# Antibody variants against ribosomal protein uL24

The target was bacterial large ribosomal subunit protein uL24: MHVKVGDEVQIIKGKDRPQTAEDRKQPSGKVLRVDRRSQRIIVEGKNMVWKHLRKSEANPQGGRVQREAPIPVANVMLWNEKAGKAERIHYKREDGKKVRYFKSTKTALED

The starting antibody Fv, with its heavy chain (HC) and light chain (LC) each numbered sequentially, was: VH: QVQLVQSGAEVKKPGSSVKVSCKASGYSITEYSMSWVRQAPGQGLEYLGYIDDYMGVINYNEKFKGRVTITADKSTSTAYMELSSLRSEDTAVYYCARLHDDDPSEDKDNVWGQGTMVTVSS VL: DVVMTQSPLSLPVTLGQPASISCRSSQSLLDSDEDTYLNWFQQRPGQSPRRLIYKVSDRESGVPDRFSGSGSGTDFTLKISRVEAEDVGVYYCMQSDQAPPTFGQGTKLEIK

Computed backbone of the complex, before any changes:
């Protein structure tokens, strides 16, 4: 999967996509979690749903909280901070490894 | 310290079921996916499936679909694997493991339970 | 299912010498997302397995640099540059490119 934990992304499909030109000039959030087999990710602060928490040592009162629900990875695009926009990545080989890469700014993404 | 502690060894008759527990300490089982792998005596490893409770994903090896059930209980930080309609061929050590396919970032992602021996004999 | 075939199945090695383990898949592990999900595991005697290598060549944290992985397509190799006594055990390759994940038969490494 071309998206990894810690990546900055912009949502490009669905209800959480930027609605204004100003919002489109910013990333949507960081990727908190990935699941390759389901092709879904968790993006910080996006696709919020209510989740009922059972009483436990970590949450002795129980209750209801909002948490990020999974988003299809196809609904996001990686954020190029140097270019100030979401862009598709390309791959190149460096030292026998595939490296994620933004062509427009010639910058590699961290793995 | 992150640890996975499994339930004890079991002896079962053919046709019965077994439920192996895997308690996570040092983290909540909802933070990472949990995989299940087995190893028959003197043989290699075989993947059973995984659960990611936060993502709402459960994935089974098709070979075991219909006989294997993988669940998690957030309140006790415990994952479970249940195998039904047991056969002698199901005699194996069953492991839970915290494994990530894509981005293992820390030593924490290479954590295995101690294994649970399940013996199926008449 | 993708069948993973390891060779050799038994590998006696002199302490301090290199070791090489081959793993071949029945189908090309073509990576539609630019990664090849080929892993190597070690199981020391009486212990649970642990992952050494993921994505063909990436070493897990805390794994000594004498372990290296390489390969592409259908052919993959785990190398140990200098075998130490603690390296005794069984080594497994595993593909997780296609469901279900499948393991090789294992290679038992022993010190001569």
């Amino acid at each position: 999967m071309h998206v990894k934990v810690g990546d900055e992304v912009q949502i490009i499909k669905g209800k959480d996509r930027p609605q204004t030109a100003e919002d489109r000039k910013q990333p949507s959030g960081k990727v908190l979690r990935v699941d390759r087999r389901s092709q879904r990710i968790i993006v910080e602060g996006k696709n919020m749903v209510w989740k009922h928490l059972r009483k436990s040592e970590a949450n002795p009162q129980g209750g209801r909280v909002q948490r990020e629900a999974p988003i299809p990875v196809a609904n996001v695009m990686l954020w190029n901070e140097k270019a100030g926009k979401a862009e598709r990545i390309h791959y190149k080989r460096e030292d026998g490894k595939k490296v994620r890469y933004f062509k427009s700014t010639k910058t590699a993404l961290e793995d | 310290q992150v640890q996975l502690v499994q339930s004890g060894a079991e002896v079962k008759k053919p046709g019965s079921s077994v439920k192996v527990s895997c308690k996570a300490s040092g983290y909540s089982i909802t933070e990472y996916s949990m995989s299940w792998v087995r190893q028959a005596p003197g043989q290699g490893l075989e993947y059973l499936g995984y659960i990611d409770d936060y993502m709402g994903v459960i994935n089974y090896n098709e070979k075991f679909k219909g006989r294997v059930t993988i669940t998690a209980d957030k309140s006790t930080s415990t994952a479970y694997m249940e195998l039904s309609s047991l056969r002698s061929e199901d005699t194996a050590v069953y492991y839970c493991a915290r494994l990530h396919d894509d981005d293992p970032s820390e030593d924490k992602d290479n954590v295995w339970g101690q294994g649970t021996m399940v013996t199926v004999s008449s | 299912d993708v069948v993973m075939t390891q060779s050799p199945l038994s590998l006696p090695v002199t302490l301090g010498q290199p070791a090489s383990i081959s793993c071949r898949s029945s189908q090309s592990l073509l990576d539609s997302d630019e990664d090849t999900y080929l892993n190597w595991f070690q199981q020391r005697p009486g212990q649970s397995p642990r992952r050494l290598i993921y994505k063909v060549s990436d070493r897990e944290s805390g794994v000594p640099d004498r372990f290296s992985g390489s390969g592409s397509g259908t052919d993959f190799t785990l190398k140990i540059s200098r075998v130490e006594a603690e390296d005794v055990g069984v080594y497994y390759c595993m593909q997780s490119d296609q469901a279900p994940p499948t393991f090789g038969q294992g290679t038992k490494l022993e010190i001569k």

Every structure and every effect on binding described here was predicted by computation, not measured.

1. The first trial made the replacement LC D33M in CDR-L1, where the backbone of Asp33 hydrogen-bonded to target Tyr91. Computed binding held about level, so the starting design remained the parent, the best design so far. Methionine kept the bond and rested against Tyr91, but HC Asp103 lost its salt bridge to target Lys4, perhaps offsetting the added contact.

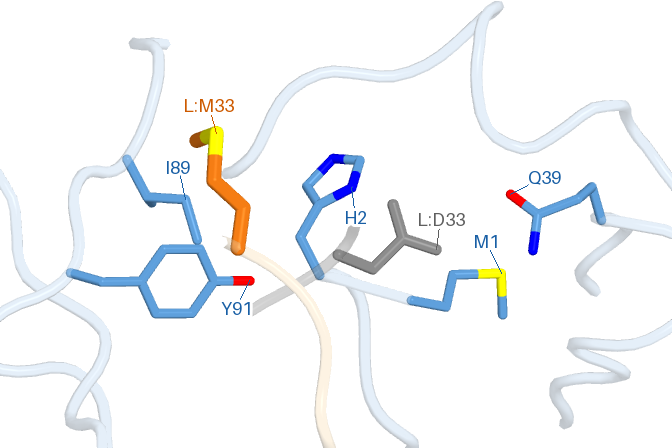
LC D33M, with the old side chain in gray, the new one in orange, and target residues including Met1, His2 and Tyr91 in blue. The close-ups each come from a single predicted structure, whose polar contacts are dashed; the text goes by what most predictions agree on, which may be fewer bonds.

2. HC E31K reversed the charge of a CDR-H1 residue whose backbone hydrogen-bonded to target Arg33. Computed binding went up, and this variant became the parent. Lys31 made the same bond, so its own contacts did not explain the gain. Several contacts shifted elsewhere, with LC Asp33 and LC Asp35 both engaging target Lys98.

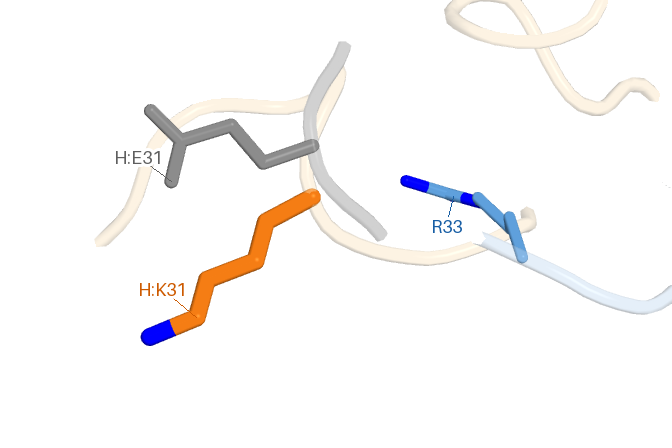
HC E31K beside target Arg33.

3. In CDR-H2, HC V57I enlarged a valine that only grazed target Asp35, Ser38 and Arg40. The replacement was expected to enhance affinity greatly and was carried forward. Isoleucine settled against those residues and also reached target Pro70. Its extra carbon probably filled a gap while preserving valine's branched shape.

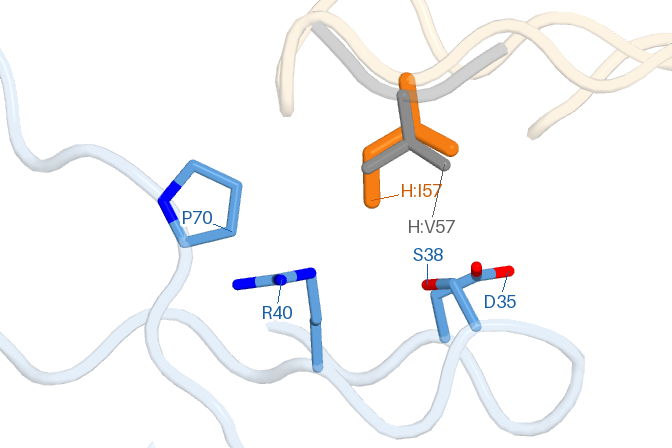
HC V57I with target Asp35, Ser38, Arg40 and Pro70.

4. LC S96D put an acid in CDR-L3, where Ser96 had a backbone hydrogen bond to target Arg36. Predicted affinity hardly moved, and the parent stayed. Aspartate retained the bond and added salt bridges to target Arg36 and Arg37. The cost of stripping water from the charged groups may have cancelled their attraction.

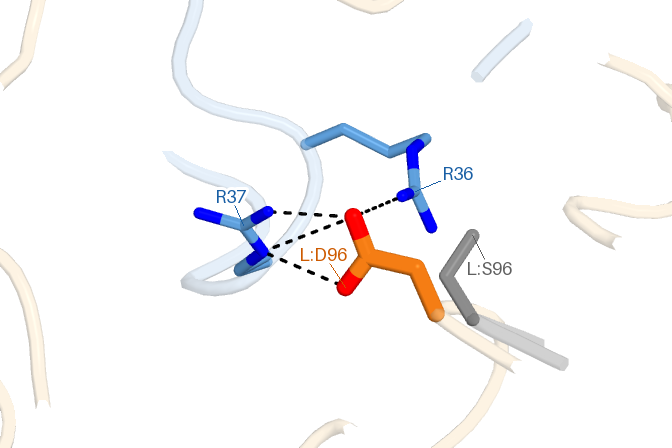
LC S96D beside target Arg36 and Arg37.

5. HC M55Y replaced a CDR-H2 methionine nestled among target Arg33, Asp35, Arg40, Ile41, Ile42 and Pro70. Computed binding went down sharply, so methionine was retained. Tyrosine held on to only Arg33 and Ile42, and neighboring HC Tyr54 came away from Arg33. A rigid ring apparently could not follow the surface as the flexible methionine had.

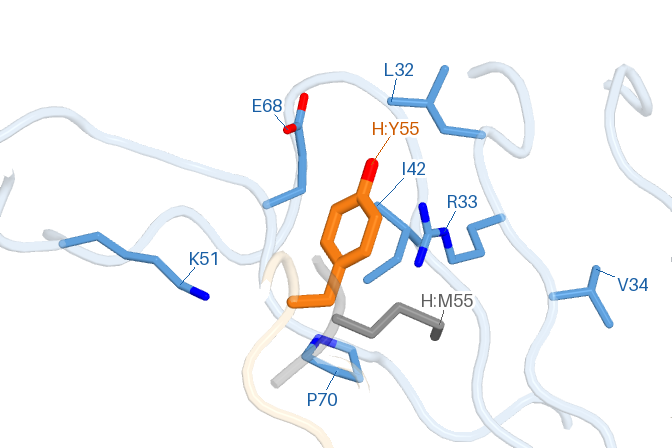
HC M55Y amid target residues including Arg33, Val34, Ile42 and Pro70.

6. LC Y37D removed a CDR-L1 tyrosine that lay against target Arg36 and hydrogen-bonded to the backbone of target Met1. This was predicted to be very harmful and was dropped. The short aspartate lost the Met1 bond and scarcely reached Arg36, which also lost its salt bridge to HC Asp101. A complementary charge seemed a poor substitute for the ring's reach and flat face.

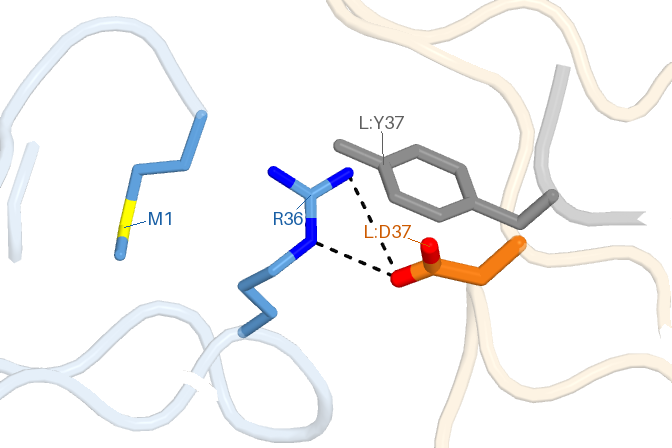
LC Y37D with target Met1 and Arg36.

7. LC Y37Q tried a neutral amide in place of the same tyrosine, next to target Met1 and Arg36. Computed binding fell steeply, and Tyr37 stayed. Glutamine did contact Arg36, but the Met1 bond and the HC Asp101 salt bridge were again missing. Tyrosine may therefore have both anchored Met1 and positioned Arg36 for the heavy chain.

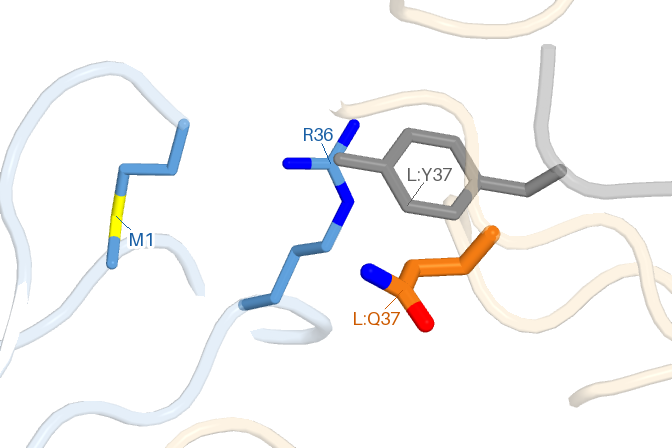
LC Y37Q with target Met1 and Arg36.

8. LC S96Q put a longer side chain on the residue whose backbone bonded to target Arg36. It was predicted to be harmless but no improvement, and was not kept. Glutamine made the same bond, as might be expected of an interaction that did not use the side chain.

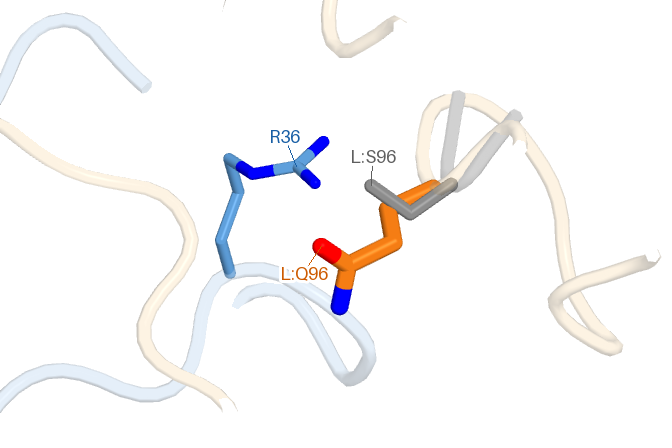
LC S96Q beside target Arg36.

9. This trial paired HC Y50L with HC Y54F in CDR-H2. Tyr50 had hydrogen-bonded to target Asp35 and pressed against both it and target Arg37, while Tyr54 had touched target Arg33 and Ile42. The pair was expected to reduce affinity severely and was discarded. The complex could not be modelled reliably, leaving the new contacts and each replacement's share of the loss unknown.

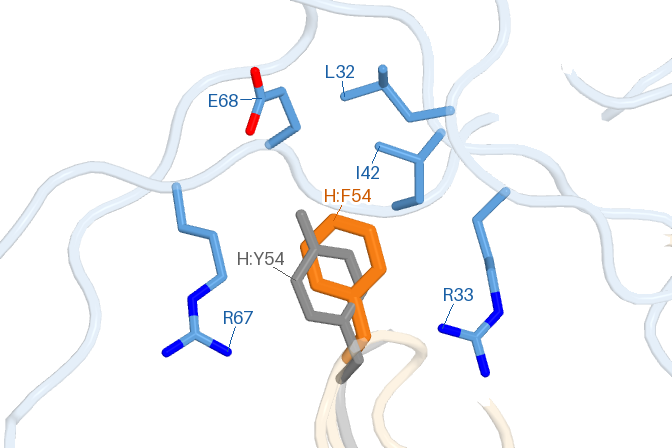
HC Y54F with target residues including Arg33, Ile42 and Glu68.

10. HC Y32F took the hydroxyl off a CDR-H1 tyrosine that merely brushed target Arg33. Computed binding was essentially unchanged, and the parent stood. Phenylalanine was just as peripheral, suggesting that the hydroxyl had contributed little.

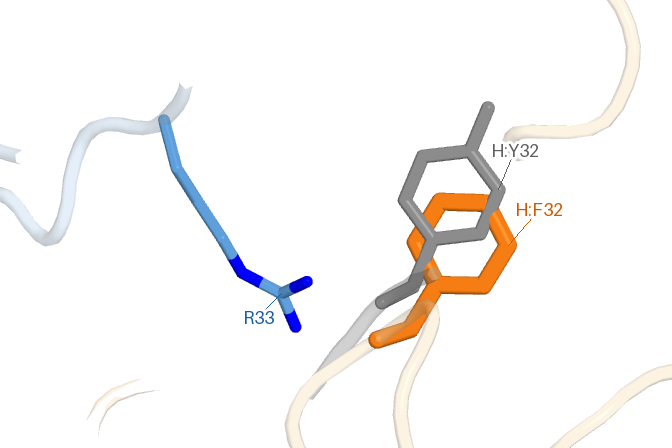
HC Y32F near target Arg33.

11. LC S96D and LC A99L were combined in CDR-L3, where Ser96 had its backbone bond to target Arg36 and Ala99 made no consistent contact. Together they were predicted to be helpful, and both entered the parent. Asp96 formed salt bridges to target Arg36 and Arg37, and both new side chains leaned on Arg37. That arginine also traded a hydrogen bond with HC Tyr47 for one with the backbone of HC Leu99. Since S96D alone had been neutral, the gain probably required A99L, whether by itself or in cooperation with the aspartate.

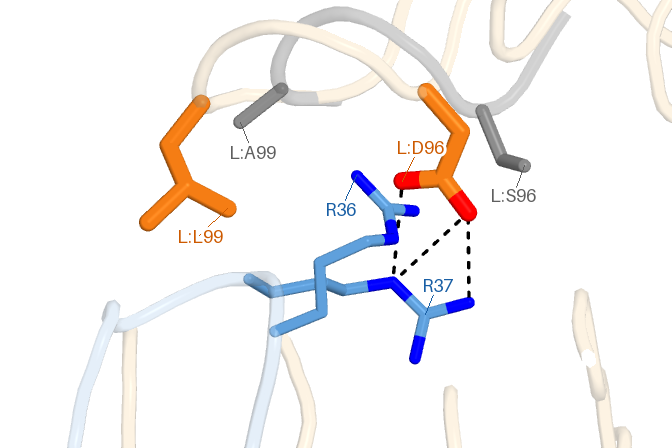
LC S96D and LC A99L with target Arg36 and Arg37.

12. HC Y54T exchanged a ring resting on target Arg33 for a small polar side chain. Expected affinity stayed about the same, and the replacement was not adopted. Threonine still touched Arg33, so that contact did not seem to need an aromatic ring.

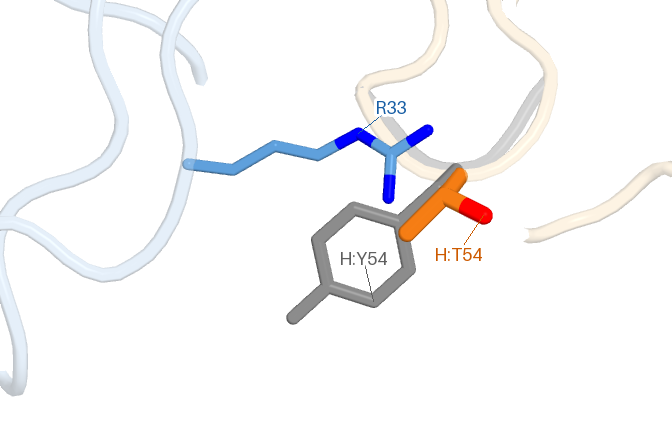
HC Y54T beside target Arg33.

13. HC Y50L was next paired with HC D101E in CDR-H3. Tyr50 had contacted target Asp35 and Arg37, hydrogen-bonding to the former, and Asp101 had sat against target Arg36 in a salt bridge. Computed binding went far down, and neither replacement was kept. Glu101 preserved the salt bridge, but Leu50 lost Asp35 and hardly reached Arg37, while HC Ile57 slipped off target Arg40 and Pro70. Y50L, shared with trial 9, was the likelier cause, though it was never tested alone.

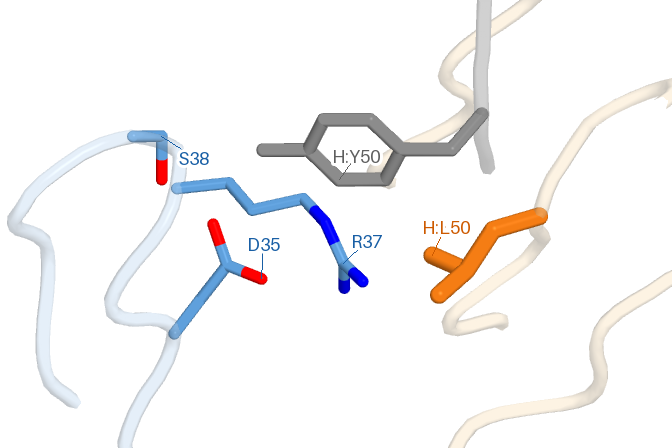
HC Y50L with target Asp35, Arg37 and Ser38.

14. HC Y54W enlarged the ring that lay on target Arg33. The predicted effect was negligible, so the parent was retained. Tryptophan reached target Ile42 as well, but HC Met55 lost contact with target Arg40. With threonine also tolerated, this position appeared fairly indifferent to size.

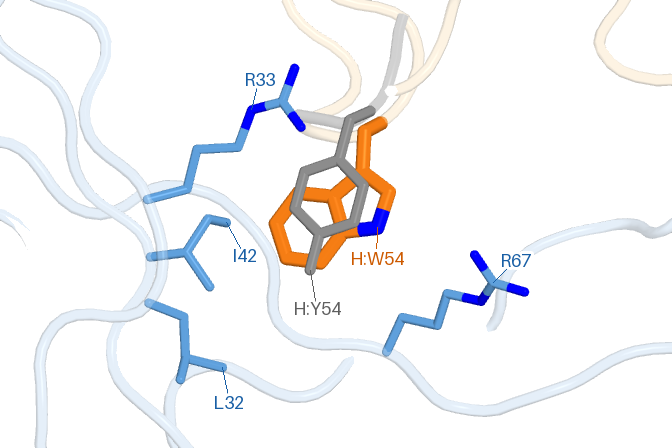
HC Y54W with target Leu32, Arg33, Ile42 and Arg67.

15. HC Y50W put a bulkier aromatic where tyrosine hydrogen-bonded to target Asp35 and touched target Arg37. It was predicted to be strongly harmful and was set aside. Tryptophan contacted both residues plus target Ser38, but lacked the hydrogen bond, and Arg37 lost its bond to HC Leu99 and its close fit against LC Asp96. The site probably depended on tyrosine's hydroxyl and particular shape.

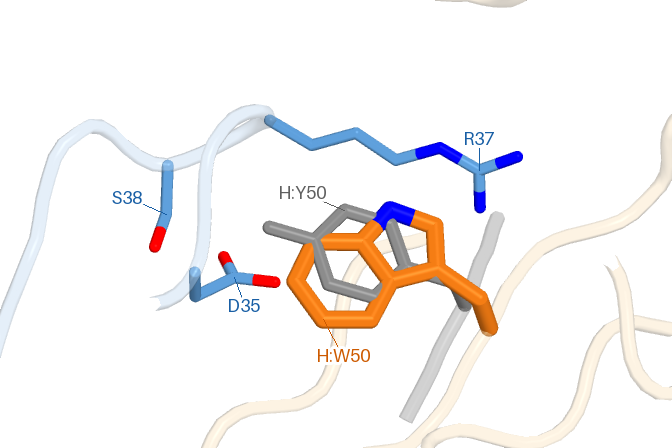
HC Y50W with target Asp35, Arg37 and Ser38.

16. HC K31E was combined with LC D96N. Lys31 had a backbone bond to target Arg33, and Asp96 had salt bridges to target Arg36 and Arg37. Computed binding went down, leaving the parent in place. Both positions kept their backbone bonds and Asn96 still touched Arg37, but the salt bridges disappeared. Their loss, the reversal of trial 2, or both could have been responsible.

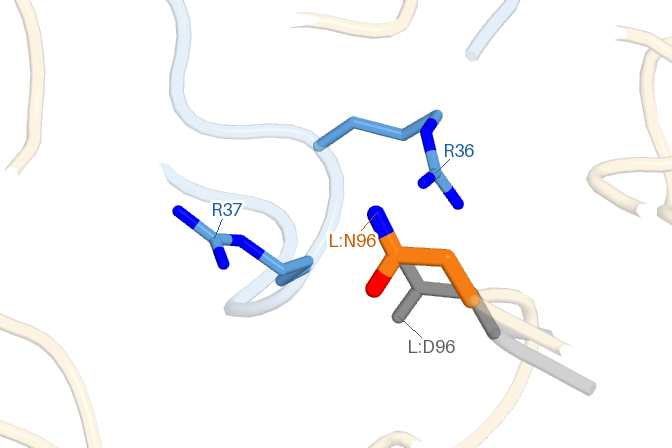
LC D96N beside target Arg36 and Arg37.

The best design overall came from trial 11 and carried HC E31K, HC V57I, LC S96D and LC A99L. Its computed binding was far above that of the start, and its interface was modelled with confidence.

Its sequence was: VH: QVQLVQSGAEVKKPGSSVKVSCKASGYSITKYSMSWVRQAPGQGLEYLGYIDDYMGIINYNEKFKGRVTITADKSTSTAYMELSSLRSEDTAVYYCARLHDDDPSEDKDNVWGQGTMVTVSS VL: DVVMTQSPLSLPVTLGQPASISCRSSQSLLDSDEDTYLNWFQQRPGQSPRRLIYKVSDRESGVPDRFSGSGSGTDFTLKISRVEAEDVGVYYCMQDDQLPPTFGQGTKLEIK

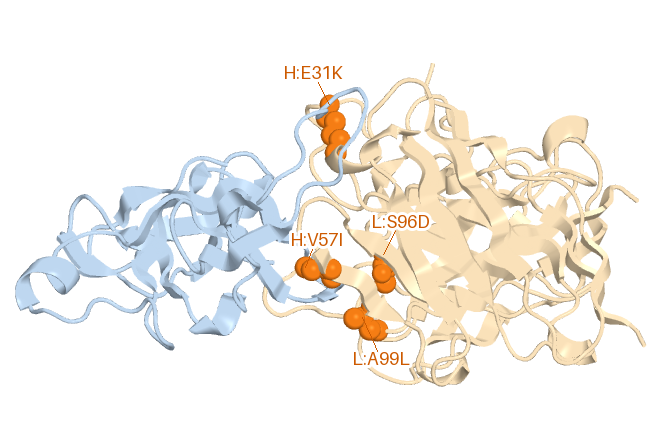
The whole final complex, with the target in pale blue, the binder in pale orange, and side chains that differ from the start as orange spheres.

The predictions favored a binder fitted closely around the target's arginine-rich stretch from Arg33 to Ile42. In CDR-H2, that meant tyrosine at HC 50 to hydrogen-bond with target Asp35, flexible methionine at HC 55, and isoleucine at HC 57 to reach target Arg40 and Pro70. On the light chain, they favored tyrosine at LC 37 against target Met1 and Arg36, and leucine at LC 99 together with aspartate at LC 96 around target Arg37. HC Asp52 and HC Asp101 supplied salt bridges to target Arg33 and Arg36, respectively, though neither was varied alone. Lysine was preferred to glutamate at HC 31, for no clear structural reason.

HC 32, HC 54 and LC 33 tolerated the single replacements tried. The predictions argued against replacing HC Tyr50 or LC Tyr37, putting a bulky ring at HC 55, or assuming that an acid near an arginine would be enough. Despite this surface's positive charge, computed binding seemed to depend more on a snug fit than on added negative charge.